The target is dynein light chain from Paragonimus: MQDNSSHELNSETAFIELNEMPVGMQADAVRFTVDAMNKNHDEGIVAAYVKRVFDRTYEPSWHCVVGRNFGSCVGHEGRSFTYFYLRENAVLLFKCG

The starting antibody Fv, with its heavy (H:) and light (L:) chains each numbered sequentially, is: VH: QVQLVQSGAEVKKPGSSVKVSCKASGGTYRSQRNSWVRQAPGQGLEWMGWIMSQFGQTNYAQKFQGRVIITADESSNTAYMELNSLKSEDTAVYYCAKRFLQTLVLSSSKYGPDREIWGQGTMVTVSS VL: DIVLTQTPLSLPVSLGDQASISCRSSQSLLGFFGMSLLHWYLQKPGQSPKLLIYKASNLQSGVPDRFSGSGSGTDFTLKISRVEAEDLGVYFCSQTQIMRSTTFGAGTKLELK

In silico complex, binder last:
């Protein structure tokens, strides 16, 4: 059970708790979050960036929460939800509206 | 293959403390979350807490809050559980479990495996 | 706190029987929209628990397809289509609140008649 690609953990690796979006869309979510975090450590600025890029890329309305520890209860459209850990944060991204 | 090896059985007196280790070996996976679960003789499973070893965050079951300390040493791939102020009702087998969350690696756009691996258990006997 | 209630606590079977084990949550896991995840474990005599089914219905790698899981909300079921000797032991359901806690059901002992 050894896969060389699965052994390349780095600061761009997302740890997936829940995902209800296609792999390409999830890869975008992770990439945009990495891009945002590389520019700014503020969780609100990161969340706003990811939400805005997702609205532009996948049509509105997306919502994003970034933080170390939060509770949530949300409704979402099908195939439009992801929840993952990246670096120091949990990231919740979903479409509703 | 990743294996979790726990420290050996311990016999303790009431009021003392125990520290159980759990070392990951035999593979190149890195765990996201280390959980500790105990099982008293003839009883079911009881969650004690977890640590997210890369992030250092812990969470403890209410029953053990104030008595349990869970730590991890990433350099040695070892997690630890310390239980203080032992009582006879703490006699149990103590298990560690590591959850390897599915990862997404951007360079390949591939998902890694999702696995959960348990250690062999450590018997802790508390007797006067 | 979420309480998981398993029924039955003991399930006598003959080899080849179909077996069904129930787990009921004190709170809906749907209202937590996937922040609480339901899993199934088997503990064989003298062994540590082994994950069989995660997220209610997904078989862990290496688990035979005679096992299945179903349910949502408060009511969850594990089924074995044809019980084999290696399936005997105690089955636990568990729920994990992401970033918070885990709880276990009391267990169901699958044993020969």

Every structure and binding outcome here comes from computation, not measurement.

Does mutating L: arginine 100 to tyrosine count as an improvement? The arginine, in CDR-L3, has no lasting contact with the target. It doesn't; predicted binding goes down, and the starting design remains the parent. The mutant cannot be placed reliably on the target, and the contacts offer no explanation.

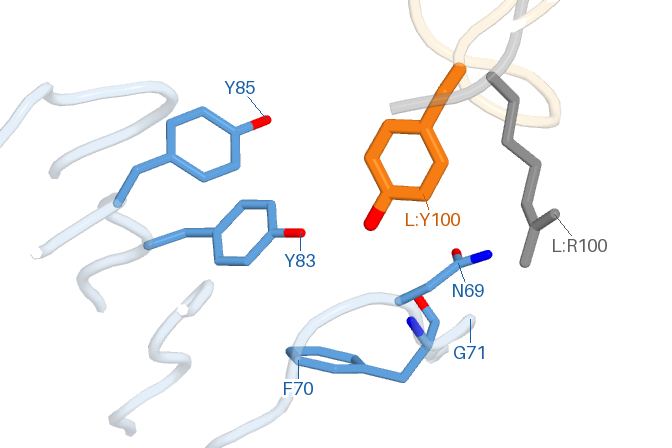
L: arginine 100 to tyrosine, overlaid on the parent's pose near target Asn69, Tyr83 and Tyr85, with the old side chain gray, the new one orange and the target blue. Each close-up shows one of several predicted models, with close polar atoms joined by dashes; the text goes by what most predictions agree on, which may be fewer bonds.

Is complex formation favored or disfavored by H: glutamine 102 to glutamate? This CDR-H3 residue makes a backbone-to-backbone hydrogen bond with Ile16, on a target strand. Favored, in the prediction, so this mutant becomes the parent. Glutamate keeps the bond and also packs against Ile16. The pose shifts: H:Leu106 reaches target Val34, L:Met35 meets Leu18 and L:Phe33 hydrogen-bonds to His76, while H:Leu104 leaves Gln26. The gain may owe more to this reseating than to the charge itself.

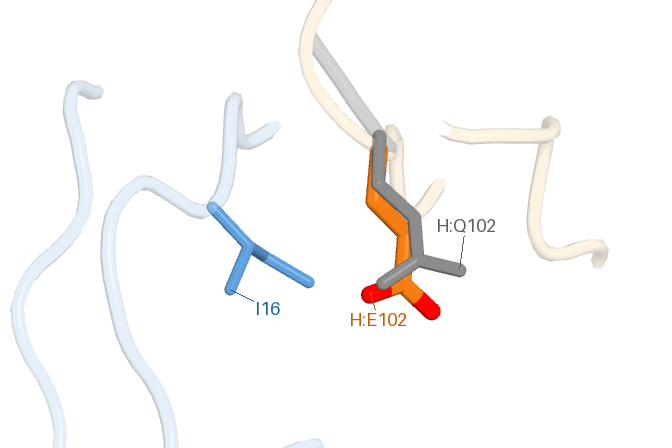
H: glutamine 102 to glutamate, beside target Ile16.

Does H: phenylalanine 55 to glutamate make a weaker binder? The ring, in CDR-H2, rests against target Tyr85, Glu88, Asn89 and Ala90. Yes, it is predicted to be far weaker, and the parent stays. No dependable pose emerges. Losing the ring and putting a negative charge near Glu88 are both likely costs.

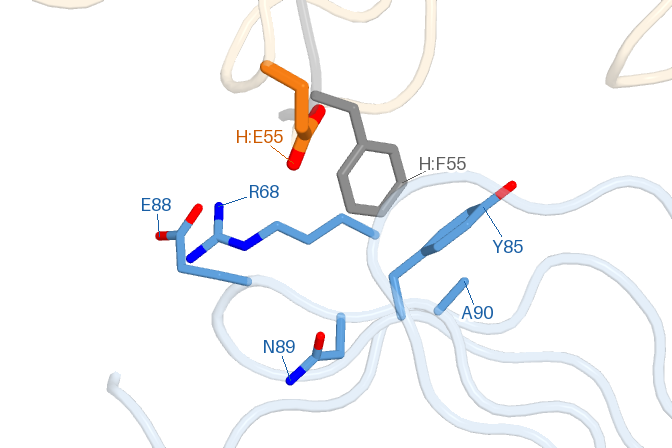
H: phenylalanine 55 to glutamate, overlaid on the parent's pose near target Tyr85, Glu88, Asn89 and Ala90.

Is binding diminished by combining H: tyrosine 29 to phenylalanine, H: leucine 101 to glycine and H: leucine 106 to histidine? Tyr29, in CDR-H1, only grazes target His7. In CDR-H3, Leu101 lies against the target's Phe15, Glu17 and Tyr85, and Leu106 against its Glu12, Val30, Arg31 and Val34. Yes, predicted binding is greatly diminished, so all three are dropped. The complex has no convincing pose. Removing two well-packed leucines is the probable cause, though no single mutation can be blamed.

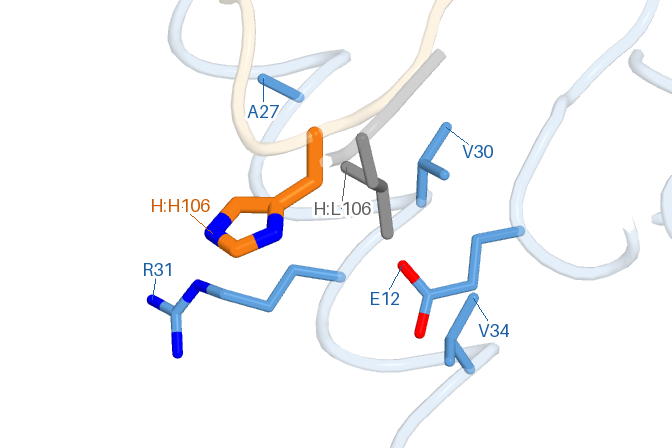
H: leucine 106 to histidine, near target Glu12, Val30, Arg31 and Val34.

Does H: lysine 110 to threonine do anything to binding at all? This CDR-H3 lysine just brushes target Asn4 and His7. Not really; it is predicted to be neutral and is not kept. Threonine makes no persistent contact, suggesting that those glancing touches contribute little.

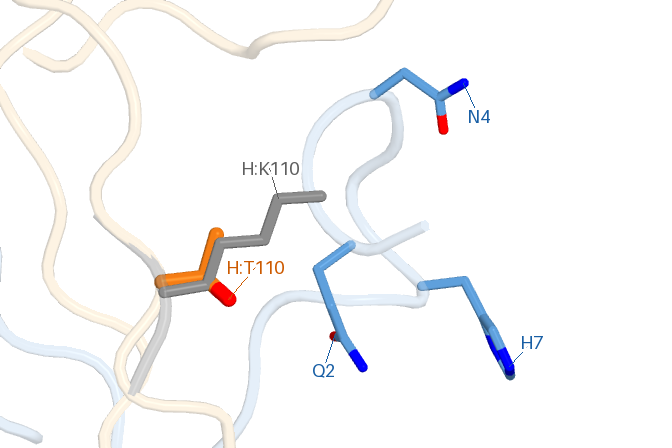
H: lysine 110 to threonine, near target Gln2, Asn4 and His7.

Does pairing H: valine 105 to lysine with L: leucine 37 to valine qualify as a gain? Val105, in CDR-H3, skims target His7, Asn10 and Thr13, and Leu37, in CDR-L1, skims target Leu18. It qualifies; predicted binding goes up, and both enter the parent. The lysine packs on Thr13 and the new valine on Leu18. H:Phe55 gains a backbone hydrogen bond to Arg68, H:Gln57 meets Asn69 and L:Met35 meets Tyr83, while L:Phe33 lets go of Leu18, His76 and Phe81. A snugger fit is plausible, but the credit cannot be divided.

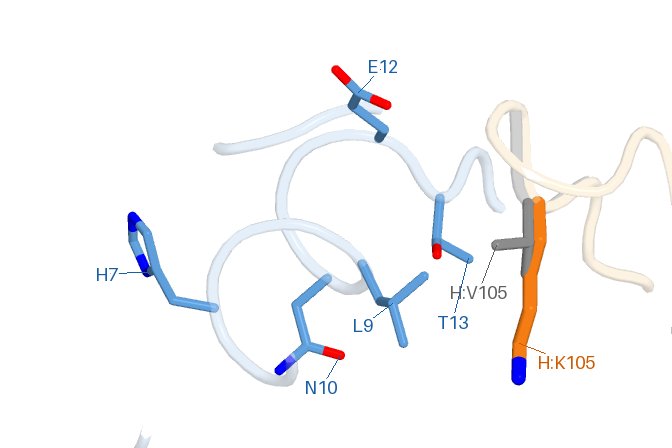
H: valine 105 to lysine, near target His7, Asn10 and Thr13.

Is the complex favored or disfavored by H: leucine 104 to asparagine? This CDR-H3 leucine pairs its backbone with target Ala14 and sets its side chain against Ala27 and Val30 on a helix. Strongly disfavored, by prediction, so the parent is unchanged. Asparagine keeps the backbone bond, adds another hydrogen bond to Ala14 and packs on Thr13, Ala14 and Val30, but loses Ala27. The pose moves, costing H:Phe55, H:Leu101 and H:Glu102 contacts even as the light chain gains some. An extra hydrogen bond apparently cannot pay for putting a small polar group on a hydrophobic patch.

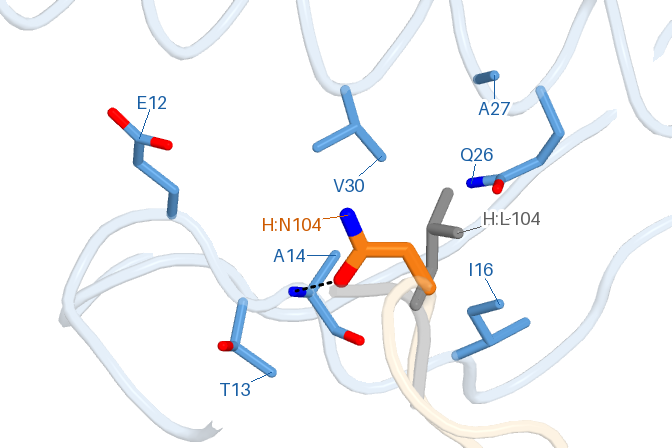
H: leucine 104 to asparagine, among target Thr13, Ala14, Ala27 and Val30.

Does H: phenylalanine 55 to aspartate weaken the binder? In this parent, the phenylalanine packs on target Tyr85 and Glu88 and makes the backbone hydrogen bond to Arg68. Yes, modelled binding is much weaker, and the mutation is discarded. Aspartate only brushes Arg68, and H:Gln54, H:Gln57 and H:Tyr111 each lose a contact. As with glutamate, a carboxylate seems a poor substitute for a ring against Tyr85.

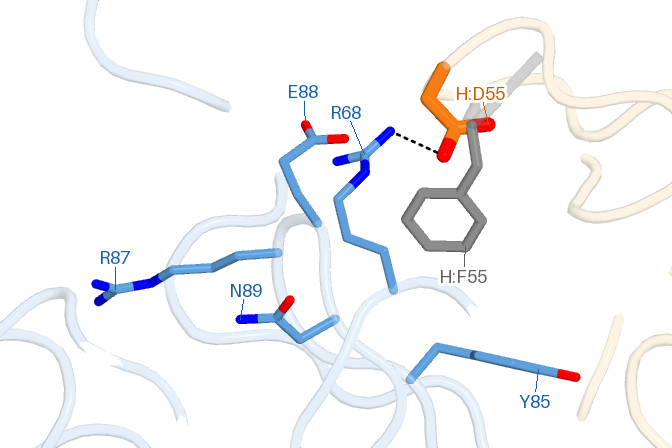
H: phenylalanine 55 to aspartate, near target Arg68, Tyr85 and Glu88.

Is binding diminished with H: leucine 104 to serine? The leucine still bonds to target Ala14 and covers Ala27 and Val30. Yes, sharply in the prediction, so leucine stays. No reliable pose is found. Serine is probably too small and polar to cover the helix, echoing asparagine.

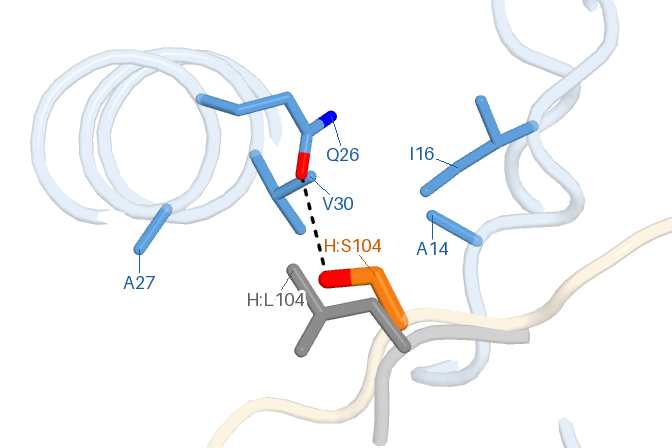
H: leucine 104 to serine, near target Ala14, Ala27 and Val30.

Does L: lysine 55 to tyrosine have any effect? This CDR-L2 lysine hydrogen-bonds to the backbone of target Glu17 and packs on Leu18. Yes, it greatly weakens predicted binding and is left behind. The mutant's placement is uncertain, but a rigid ring may be unable to reach the backbone as a flexible, amine-tipped chain does.

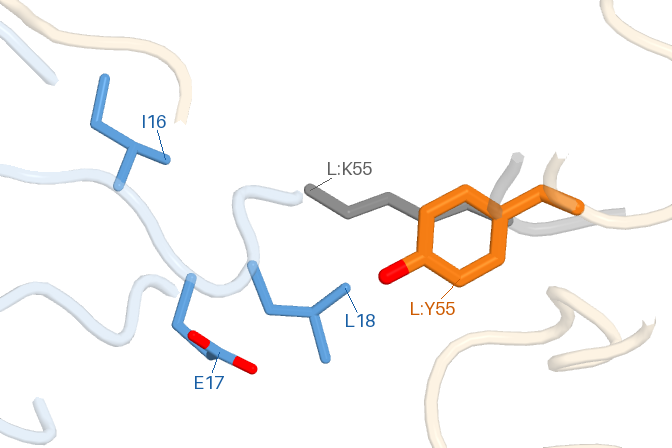
L: lysine 55 to tyrosine, beside target Ile16, Glu17 and Leu18.

Do H: leucine 104 to tyrosine, H: tyrosine 111 to arginine and L: phenylalanine 32 to proline together earn a place? Leu104 holds target Ala14, Ala27 and Val30. Tyr111, also in CDR-H3, packs on target Ile16 and Val23 and hydrogen-bonds to Gln26, while Phe32, in CDR-L1, grazes target Cys73. They do; predicted binding rises, and this is the new parent. Tyr104 keeps the leucine's contacts, suggesting that a large ring can cover the patch where small polar groups could not. Arg111 keeps the Gln26 bond and trades packing for a hydrogen bond to the Val23 backbone. Pro32 still only grazes Cys73, and H:Gln57 slips off Asn69. Which mutation drives the gain is unresolved.

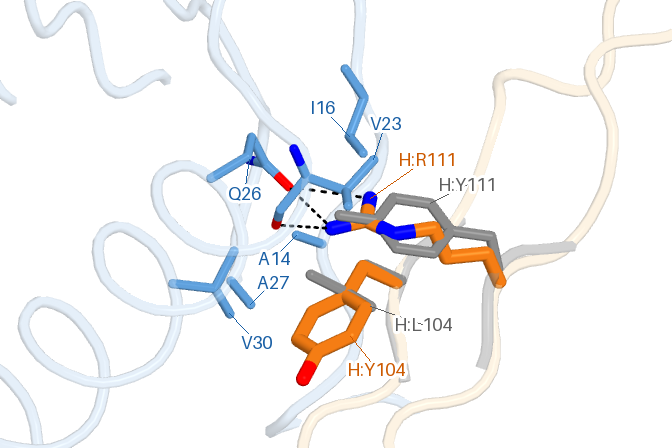
H: leucine 104 to tyrosine and H: tyrosine 111 to arginine, near target Ala14, Val23, Gln26, Ala27 and Val30.

Is association favored or disfavored by H: glutamine 54 to valine, H: phenylalanine 55 to tryptophan and H: leucine 101 to isoleucine? Gln54, in CDR-H2, hydrogen-bonds to the backbone of target Arg87. Phe55 contacts the target's Arg68, Tyr85, Glu88 and Asn89, and Leu101 its Phe15, Glu17 and Tyr85. Heavily disfavored, as computed, so the parent stands. Valine loses the hydrogen bond, tryptophan keeps only Tyr85 and Glu88, and isoleucine packs on Phe15 and Ile16, away from Tyr85. Any of these losses could matter.

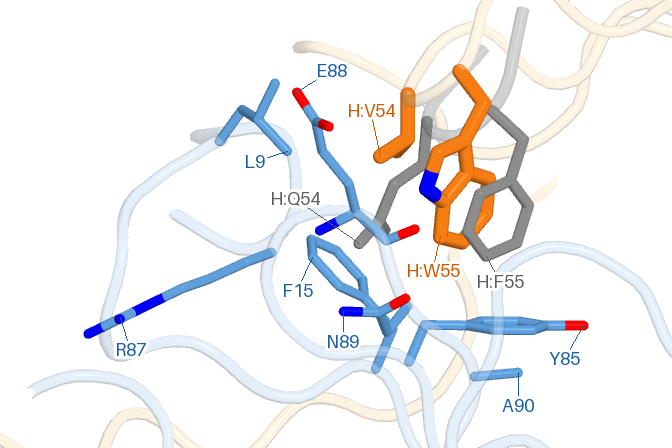
H: phenylalanine 55 to tryptophan and H: glutamine 54 to valine, near target Leu9, Tyr85, Arg87 and Glu88.

Does H: lysine 105 to aspartate make a weaker binder? The lysine leans on target Thr13. No, predicted binding is about the same, and lysine is retained. Aspartate hydrogen-bonds to Thr13, and H:Leu101 picks up Ile16. Since either charge is tolerated, the earlier gain involving Lys105 probably did not depend on its positive charge.

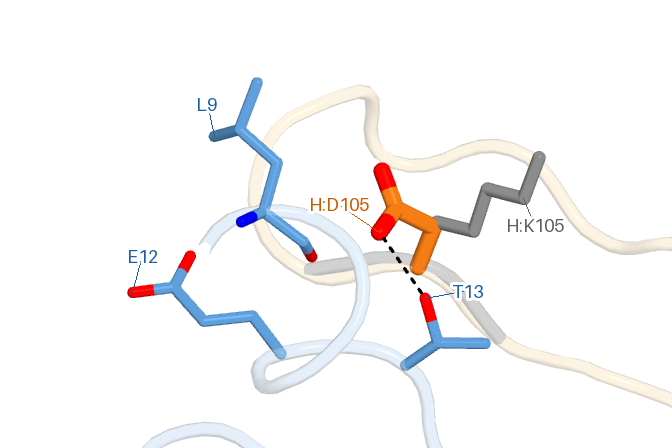
H: lysine 105 to aspartate, near target Leu9, Glu12 and Thr13.

Is binding diminished by just H: phenylalanine 55 to tryptophan and H: leucine 101 to isoleucine? Both original residues press on target Tyr85, with the other contacts described above. Yes, it is predicted to fall steeply, and neither is adopted. Tryptophan again loses Arg68 and Asn89, while isoleucine holds Phe15 and Glu17 but misses Tyr85. Shape appears to matter here beyond hydrophobicity, although the two effects remain entangled.

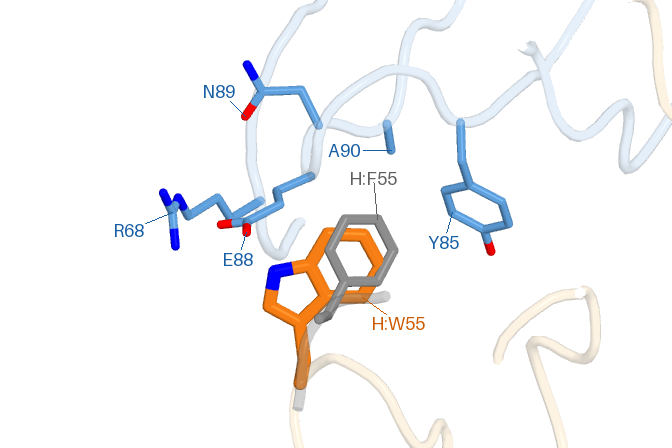
H: phenylalanine 55 to tryptophan, near target Arg68, Tyr85, Glu88 and Asn89.

Does H: glutamine 54 to valine do anything by itself? The glutamine supplies the hydrogen bond to the target's Arg87 backbone. Not really; predicted binding is flat, and the parent stays. Valine has no lasting contact, so the bond looks dispensable, and the triple mutant's drop points to positions H:55 and H:101.

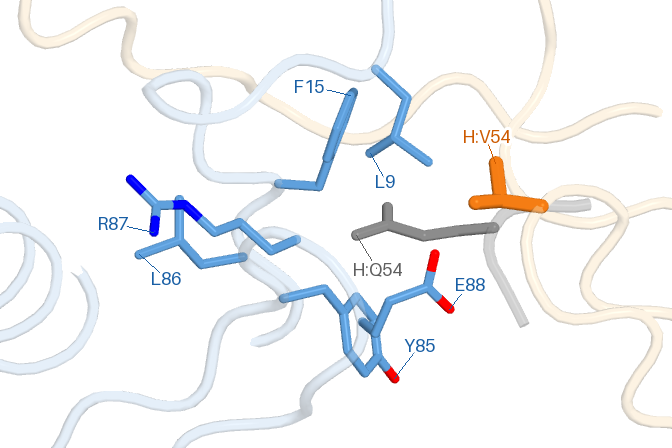
H: glutamine 54 to valine, near target Leu9, Tyr85 and Arg87.

Does H: asparagine 34 to aspartate make the cut? This CDR-H1 residue has no regular contact with the target. It does; predicted binding goes up, and the mutation is kept. Aspartate stays off the target too, but H:Gln57 now hydrogen-bonds to Asn69 and H:Leu101 packs on Ile16. The effect is presumably indirect, and the contacts do not show how it arises.

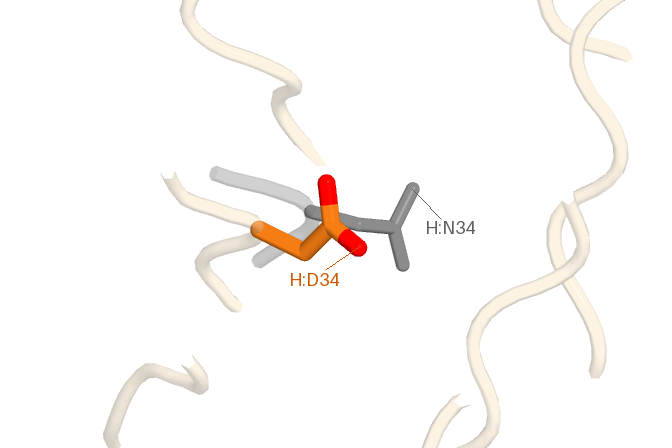
H: asparagine 34 to aspartate, with no target residue close enough to draw.

That mutant is the best overall, with a confidently modelled interface and far better predicted binding than the start. It carries H:Asp34, H:Glu102, H:Tyr104, H:Lys105, H:Arg111, L:Pro32 and L:Val37.

Its sequence is: VH: QVQLVQSGAEVKKPGSSVKVSCKASGGTYRSQRDSWVRQAPGQGLEWMGWIMSQFGQTNYAQKFQGRVIITADESSNTAYMELNSLKSEDTAVYYCAKRFLETYKLSSSKRGPDREIWGQGTMVTVSS VL: DIVLTQTPLSLPVSLGDQASISCRSSQSLLGPFGMSVLHWYLQKPGQSPKLLIYKASNLQSGVPDRFSGSGSGTDFTLKISRVEAEDLGVYFCSQTQIMRSTTFGAGTKLELK

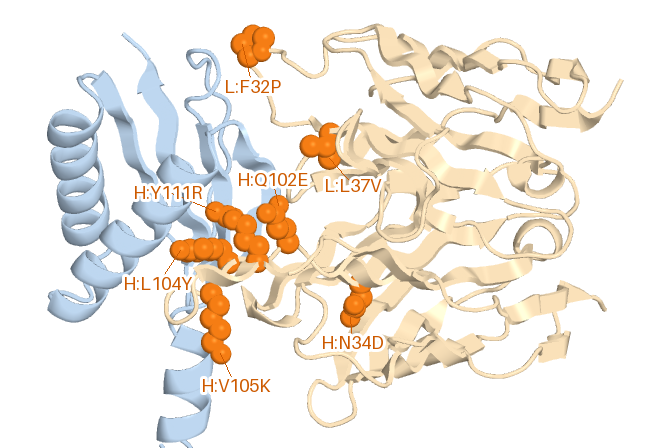
The final complex, with the target pale blue, the binder pale orange and side chains that differ from the start as orange spheres.

What does this target want? The predictions favor a CDR-H3 that runs along its strand, with H:Glu102, H:Tyr104 and H:Leu106 pairing backbones with Ile16, Ala14 and Glu12. They favor a large hydrophobic or aromatic side chain at H:104 over Ala27 and Val30, and keeping H:Leu106 against the same helix, where H:Arg111 hydrogen-bonds to Val23 and Gln26. Around target Tyr85, they favor H:Phe55 and H:Leu101. Target Glu17 is met by a salt bridge from H:Arg33, which was never varied, and by a hydrogen bond from L:Lys55 to its backbone.

Positions H:54, H:105 and H:110 look tolerant. The predictions argue against small polar residues at H:104, acids at H:55, tryptophan at H:55 together with isoleucine at H:101, replacing both H:Leu101 and H:Leu106, and tyrosine at L:55 or L:100.